A surface that mixes greasy side chains with charged and polar groups sets a binder an awkward problem: covering the greasy parts pays only if the polar groups buried along with them find new partners. The site here was such a patch of loops and helices, on an MBL fold metallo-hydrolase from Spirochaetota (the sequence may be just one domain of it), and the binder was a 117-residue nanobody. Nothing was measured in a lab, so every structure and every outcome below is a computed prediction.

Target sequence: MLARPGAGCYNRPMIQSLSVGPIGANTYIVDQTDGPLLVFDPGAEANRILPLILTAIKRGHQDSVLLVCTHGHLDHTGGLPELTASLRDHGIKHQICVHADDVAYFGAESVRTNQRLFDSIQASAFFDRLQAVIPAPDLLLQHDSLLPGTDVRVLHTPGHSPGSCCFLIEHGRTLISGDTLFKGGRGRTDSFDASEDSLLRSIRERLCNLPESTRVLPGHGGETTIGKERRHYL

Starting nanobody: QVQLQESGGGLVQPGGSLRLSCAASGFDFSSYVMRWYRQAPGEEREFVAFIFWSGDIINYADSVKGRFTISRDNGKNTLYLQMNSLKPEDTAVYFCVADRMPRPASWGQGTQVTVSS

Backbone model:
């Protein structure tokens, strides 16, 4: 396993975050040493996300971007229509990635599936203001696989949605947890395709055994660690 | 920690009105979606109304549209439900619910509304 080169100098690793949209979903831009630039959960406000991508590519010389969705809910995907159009206009190669079990939130079915989601949590008026057709995914993720061209491991953690995933970045030192695990809590499970039992099993079996010092960068709110959160699930 | 205290329930005749209040503390009220639910004896909890933190997105259950009005005062950390043209089928315990949407909701203790002649 190779360490990142140039600690404290030329090639320092960089994770940037911004809170986007009316629900405050976290977008993470992750600059790995080799391979594509990673953009997790481009949920809204493509006009704020794109400049960060362009700056990161200029610095890191990546020739492609992975747009990685932790799950298919609209607050984590809603920036994709404008962002992908903008990336195309800049000649930047990109692929949309999501787990197969959330594929219905994308493409031709995206409006219907998101409508059903927001109806199931009594928030349809909110959806009427945010609805968009979300582009179809380019890659379907699988548990325990790596994101293409990277050492980022995919953990399928269903419960908040059927296709929810977490991602181990920085050689396993940091977890992008989406809406599976938050600081001081976990994702809601009262939507039509959610399951509390699945969510708790996912956290216990796939997250709680990670090292205590593992950073958790969640889909909403502030960061935490596995050590701080796992006592609530053991 | 989220604390919610409902008030304003009571006995009222059909066609009457009540105004429910929910005093909130222990959290940043202006960053939360607020809801009213109700539960009649022997029944499951039923959605009544939803209001966004800005106050500009509102949703109602079909059974109460046109009769109930949800509102909030972010300066007083208080949620309201104005209930007009009350019917016997509106009889229930009414719950204030605080919701950050990605997280499980927090519930008040409830206030009883009884519509009876």
């Amino acid at each position: 396993m190779l360490a990142r080169p140039g600690a404290g100098c030329y090639n320092r690793p960089m994770i940037q975050s911004l809170s986007v949209g009316p629900i405050g979903a976290n977008t993470y831009i992750v600059d790995q040493t080799d391979g594509p630039l990673l953009v997790f959960d481009p949920g809204a406000e493509a006009n704020r996300i794109l400049p960060l991508i362009l700056t990161a590519i200029k610095r890191g010389h990546q020739d492609s971007v992975l747009l990685v969705c932790t799950h298919g809910h609209l607050d984590h995907t809603g920036g994709l229509p404008e962002l992908t159009a903008s990336l195309r206009d800049h000649g930047i190669k990109h692929q949309i990635c999501v787990h197969a079990d959330d594929v219905a939130y994308f493409g031709a079915e995206s409006v219907r599936t998101n409508q059903r989601l927001f109806d199931s949590i009594q928030a349809s008026a909110f959806f009427d203001r945010l609805q968009a057709v979300i582009p179809a995914p380019d890659l379907l993720l699988q548990h325990d696989s790596l994101l293409p061209g990277t050492d980022v491991r995919v953990l399928h953690t269903p419960g908040h949605s059927p296709g929810s995933c977490c991602f181990l970045i920085e050689h396993g030192r940091t977890l992008i947890s989406g809406d599976t695990l938050f600081k001081g809590g976990r994702g809601r499970t009262d939507s039509f395709d959610a399951s509390e039992d699945s969510l708790l099993r996912s956290i216990r079996e796939r997250l709680c055994n990670l090292p205590e010092s593992t950073r958790v960068l969640p889909g909403h709110g502030g960061e935490t660690t596995i050590g701080k959160e796992r006592r609530h699930y053991l | 920690q989220v604390q919610l205290q409902e008030s304003g329930g009571g006995l009222v005749q059909p066609g009457g009105s009540l105004r429910l209040s929910c005093a909130a503390s222990g959290f940043d009220f202006s960053s939360y979606v607020m809801r009213w639910y109700r539960q009649a004896p022997g029944e499951e909890r039923e959605f009544v109304a939803f209001i966004f933190w800005s106050g500009d997105i509102i949703n109602y259950a079909d059974s109460v549209k046109g009769r109930f009005t949800i509102s909030r005062d972010n300066g007083k950390n208080t949620l309201y439900l104005q209930m007009n043209s009350l019917k016997p089928e509106d009889t229930a315990v009414y719950f204030c619910v605080a919701d950050r949407m990605p997280r499980p909701a927090s519930w008040g203790q409830g206030t009883q509304v009884t519509v009876s002649s």

Numbering runs sequentially along each chain and follows no antibody scheme. Substitutions always refer to the nanobody. Each variant was built on, and compared with, the best design up to that point, which I call the working design. At the outset that was the starting nanobody, which had no reliable placement on the target.

The variant bearing F52Y and W53R, both in CDR2, was predicted to engage the target less tightly than the working design. It added a hydroxyl to one aromatic ring and traded its neighbor for a flexible cation. With neither design docked convincingly, there were no trustworthy contacts to explain the drop, and the pair was discarded.

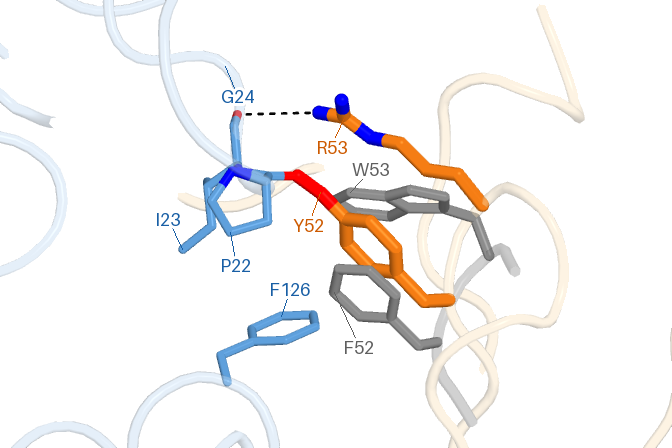
F52Y and W53R near target P22, I23 and F126, with old side chains in gray, new ones in orange and target residues in blue. Throughout, dashed lines are the polar contacts of just the one model drawn; only those that persist from model to model count as bonds in the text.

Pairing F52Y with I57W, also in CDR2, looked like a downgrade in silico. Both side chains grew, and the pose stayed uncertain. F52Y had now appeared in two losing variants, but never alone, so the blame could not be pinned on it.

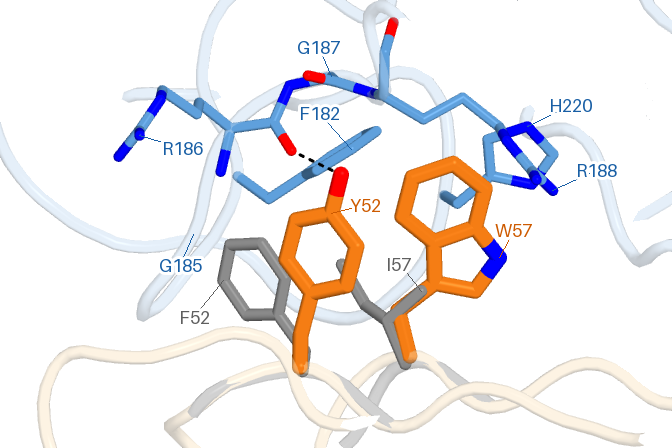
I57W and F52Y with target F182, R186, R188 and H220, the old binder overlaid on the new pose.

With D56E in CDR2 and P102L in CDR3, predicted binding was reduced. The first lengthened an acidic side chain, and the second replaced a rigid proline with a more flexible hydrophobe. No dependable pose emerged to say which mattered, and neither was kept.

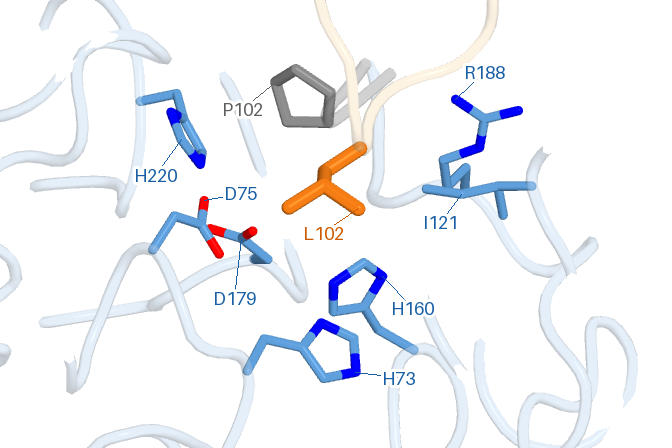
P102L with target H73, D75, H160, D179, R188 and H220.

Judged against the working design, the N59F variant had a looser modelled hold. This CDR2 substitution exchanged an amide that can donate and accept hydrogen bonds for a ring that only packs. Any structural reason would have been a guess, since the placement remained unsettled. N59 stayed.

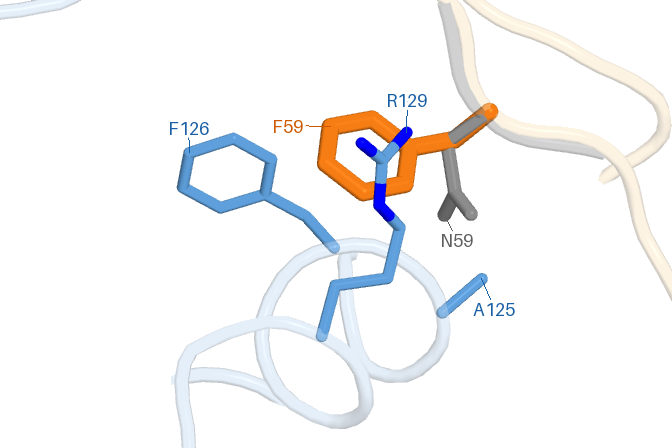
N59F with target A125, F126 and R129, the old binder overlaid on the new pose.

The nanobody carrying D56I alone was also expected to bind less tightly. Turning this CDR2 acid into a branched hydrophobe gave no credible docking, and so no contacts to interpret. The aspartate was retained.

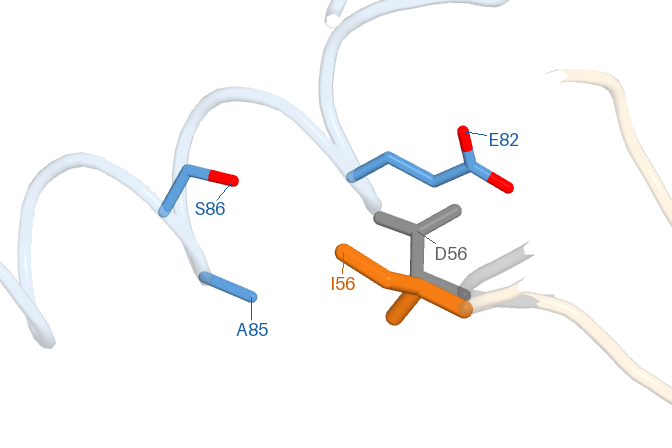
D56I with target E82, A85 and S86, the old binder overlaid on the new pose.

Checked computationally, W53R together with R103M looked like a wash. The pair in effect moved a positive charge from CDR3 to CDR2, and the pose was as doubtful as before. The tie could have hidden opposing effects or none at all, and the starting sequence remained the working design.

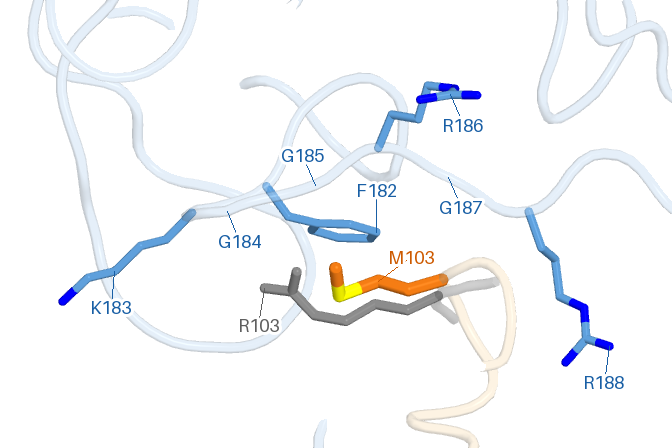
R103M with target F182, K183, G185, R186 and R188.

With P102H applied in CDR3, predicted binding was enhanced. For the first time the nanobody settled into a confident pose, in which H102 lay against target F182 and H220 while its backbone hydrogen bonded to the backbone of target R188. An imidazole is flat enough to sit against rings and polar enough to tolerate a partly polar setting, which plausibly suited this spot. P102H was carried forward.

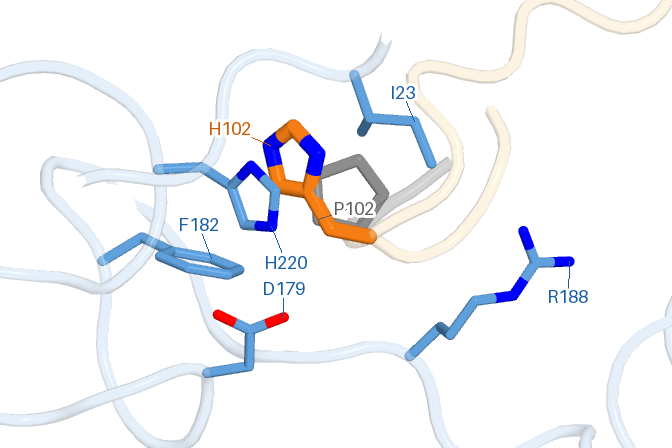
P102H with target I23, D179, F182, R188 and H220.

Against that new working design, the I57F variant's computed hold was far looser. I57 in CDR2 had rested on target A125, F126 and R129, along a helix, and with phenylalanine there the pose became unreliable again. My inference is that a compact, branched side chain fitted this surface and a rigid ring did not. The earlier loss with I57W was compatible with that, although it had come with a second substitution. I57 was kept.

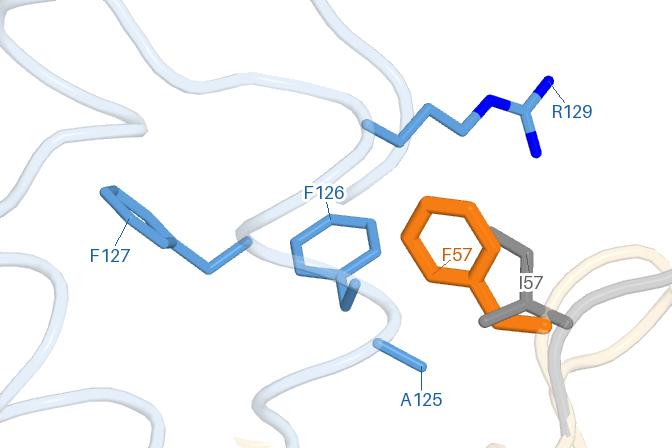
I57F with target A125, F126, F127 and R129, the variant overlaid on the earlier design's pose.

The variant bearing F50A in CDR2 and R103M in CDR3 was predicted to engage the target far more tightly. F50 had leaned on target A123, whereas A50 only grazed target Q122. Other nanobody residues gained contacts around it: R35 against target Q122, F52 against A123 and W53 against F126. Removing the ring may have let these neighbors settle closer.

At the other position, R103 had touched target F182 and hydrogen bonded to the backbone of K183. M103 gave up that bond, kept F182 and added G185. A neutral side chain could well be more comfortable by a target loop carrying K183, R186 and R188, but this variant could not divide the credit. Both substitutions entered the working design.

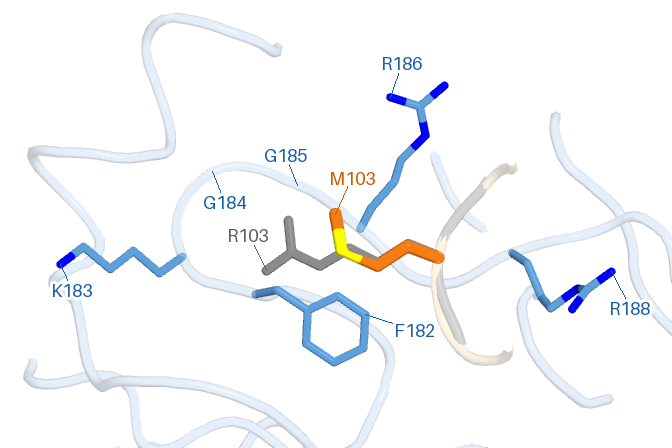
R103M with target F182, K183, G184, G185, R186 and R188.

M101W, in CDR3, came out as a wash in the modelling. M101 had packed against target I23 and used its backbone to hydrogen bond to target R188. Tryptophan preserved both and also reached target F118, I121, A123 and F126, while nanobody R35 lost its packing against target Q122. There was evidently room for a large ring, but the broader contact brought no net gain, perhaps because it unsettled a neighbor. M101 stayed.

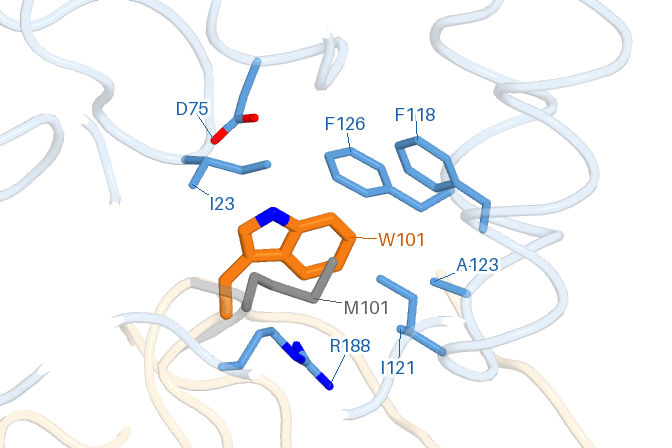
M101W with target I23, F118, I121, A123, F126 and R188.

With W53I in CDR2, expected binding was sharply reduced. The tryptophan had spanned target P22 and I23, in a loop, and F126, in a helix. Isoleucine only brushed P22. Hydrophobicity alone therefore seemed insufficient, and the position probably needed the breadth of the indole to bridge those two parts of the target. The substitution was rejected.

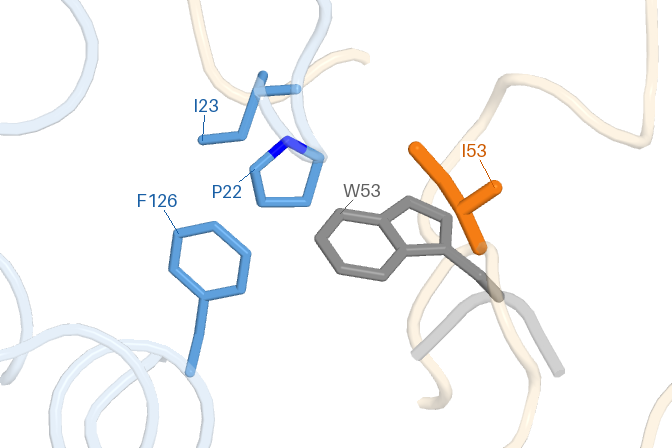
W53I with target P22, I23 and F126.

Next to the working design, the variant with A50F in CDR2 and R100N in CDR3 had a looser predicted hold. The restored F50 returned to target A123, while nanobody F52 lost A123, W53 lost target F126, and N59 lost a hydrogen bond to target S124. Position 100 only skimmed target I23 with either side chain, and nanobody P104 gained contact with target R186. The CDR2 losses largely reversed the gains seen when F50 was removed, which suggested crowding by the ring, though the two substitutions had not been separated. The pair was dropped.

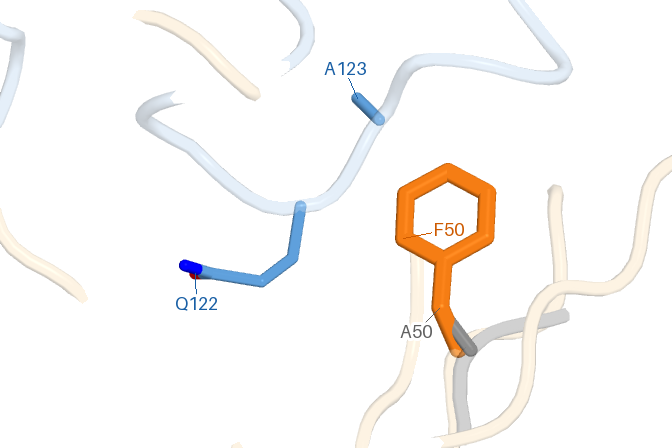
A50F with target Q122 and A123.

The nanobody bearing M101L and H102P, both in CDR3, was predicted to engage the target much less tightly. Locally, little seemed to change. L101 kept the contact with target I23 and the backbone bond to R188, while P102 kept target F182, H220 and its own backbone bond, and even added I23. The losses lay in CDR2, where W53 came away from target I23 and N59 from S124. An altered CDR3 might have shifted the whole nanobody, but the local contacts did not explain so large a fall. Neither substitution was kept.

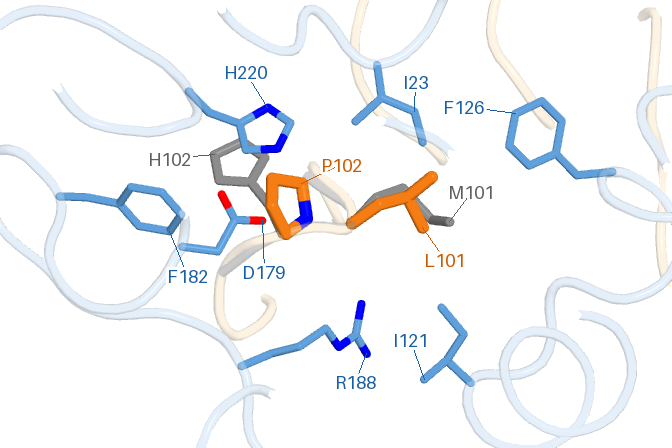
H102P and M101L with target I23, I121, F182, R188 and H220.

Run in silico, W53K with H102P looked like a major downgrade. Lysine made only glancing contact with target P22 and I23 and none with F126, much like the retreat seen with isoleucine. P102 again preserved the histidine's contacts, yet nanobody F52 lost target A123 and N59 lost its bond to S124. Either substitution could have hurt, since single changes had already favored tryptophan at 53 and histidine at 102. The working design stood.

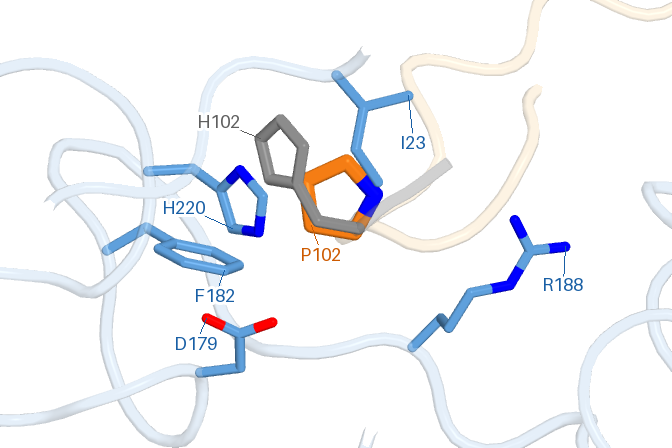
H102P with target I23, D179, F182, R188 and H220.

With R35T, at the end of CDR1, predicted binding was greatly reduced. R35 had hydrogen bonded to the backbone of target I121 and Q122 and packed along Q122, at the price of lying near the like charge of target R188. Threonine made no lasting contact. Nanobody M101 picked up target F118, but W53 lost I23 and N59 lost its bonds to S124 and the A125 backbone. Arginine's reach and hydrogen bond donors apparently outweighed any repulsion, so it was retained.

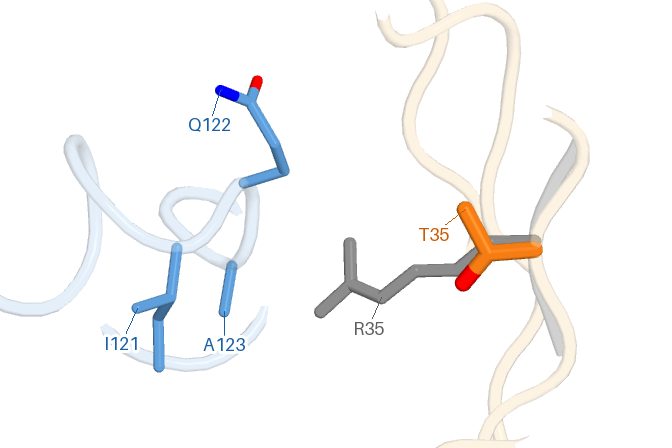
R35T with target I121, Q122 and A123.

Compared with the working design, the D99Y variant's modelled grip was far looser. D99 in CDR3 had formed a salt bridge with target R188, and with tyrosine the complex no longer had a dependable pose. The likely reading is that R188, approached by CDR3 and close to nanobody R35, needed a countercharge, although the ring's bulk may have contributed too. D99 stayed.

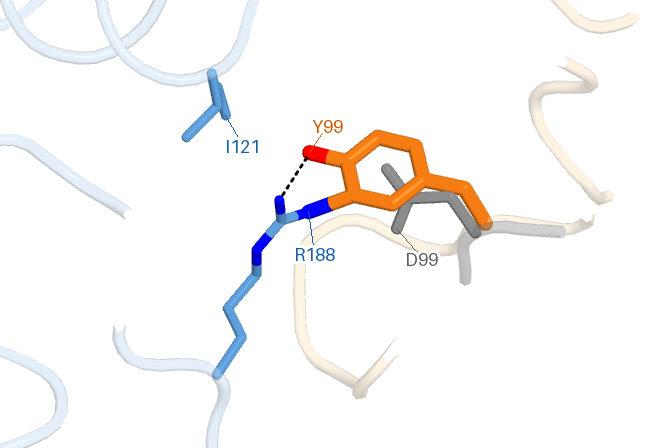
D99Y with target I121 and R188.

The variant bearing R100N alone, in CDR3, was predicted to engage the target more tightly. Both side chains made only marginal contact with target I23, but nanobody P104 again gained packing against target R186. The benefit was presumably indirect, from less positive charge near an arginine-rich loop or a small adjustment of CDR3. This result also pointed to A50F as the liability in the earlier pairing. R100N was carried forward.

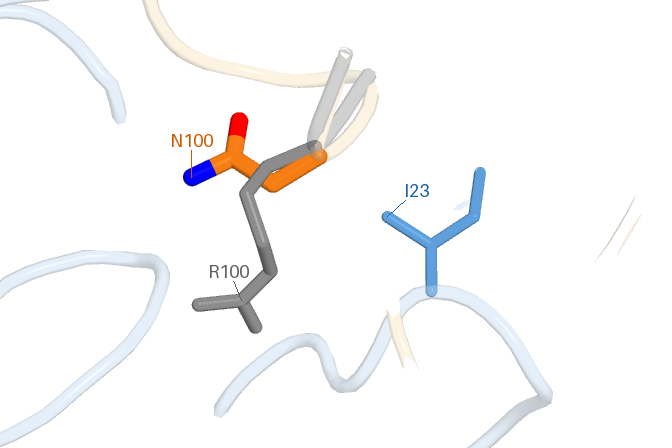
R100N with target I23.

That made the best design the starting nanobody plus F50A, R100N, P102H and R103M. It had a confident modelled interface and was predicted to bind far better than the start.

Final nanobody: QVQLQESGGGLVQPGGSLRLSCAASGFDFSSYVMRWYRQAPGEEREFVAAIFWSGDIINYADSVKGRFTISRDNGKNTLYLQMNSLKPEDTAVYFCVADNMHMPASWGQGTQVTVSS

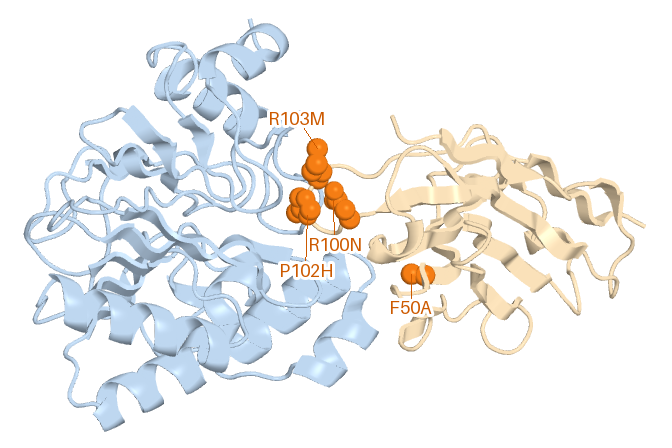
The whole final complex, with the target in pale blue, the nanobody in pale orange and the side chains that differ from the start as orange spheres.

Taken together, the predictions favored a binder that held the target's R188 loop and its I121 to R129 stretch at once. On the loop side, they called for an acid at nanobody position 99 to pair with target R188, backbone hydrogen bonds to that residue from 101 and 102, and histidine at 102 against target F182 and H220. Neutral asparagine was preferred to arginine at 100. Methionine at 103 and proline at 104 covered target F182, G185, R186 and R188, though the methionine's benefit was never isolated.

On the other side, they favored a long hydrogen bond donor, R35, for the backbone of target I121 and Q122, a broad aromatic, W53, across P22, I23 and F126, and a compact hydrophobe, I57, on A125, F126 and R129. Nanobody N59 supplied hydrogen bonds to target S124 and A125, F52 covered A123 and F126, and framework F47 packed against Q122, apparently helped by a small residue at 50. The things to avoid were rings at 50 or 57, proline at 102, shrinking 35 or 53, and giving up the acid at 99. Extra bulk at 101 was tolerated, but it bought no predicted affinity.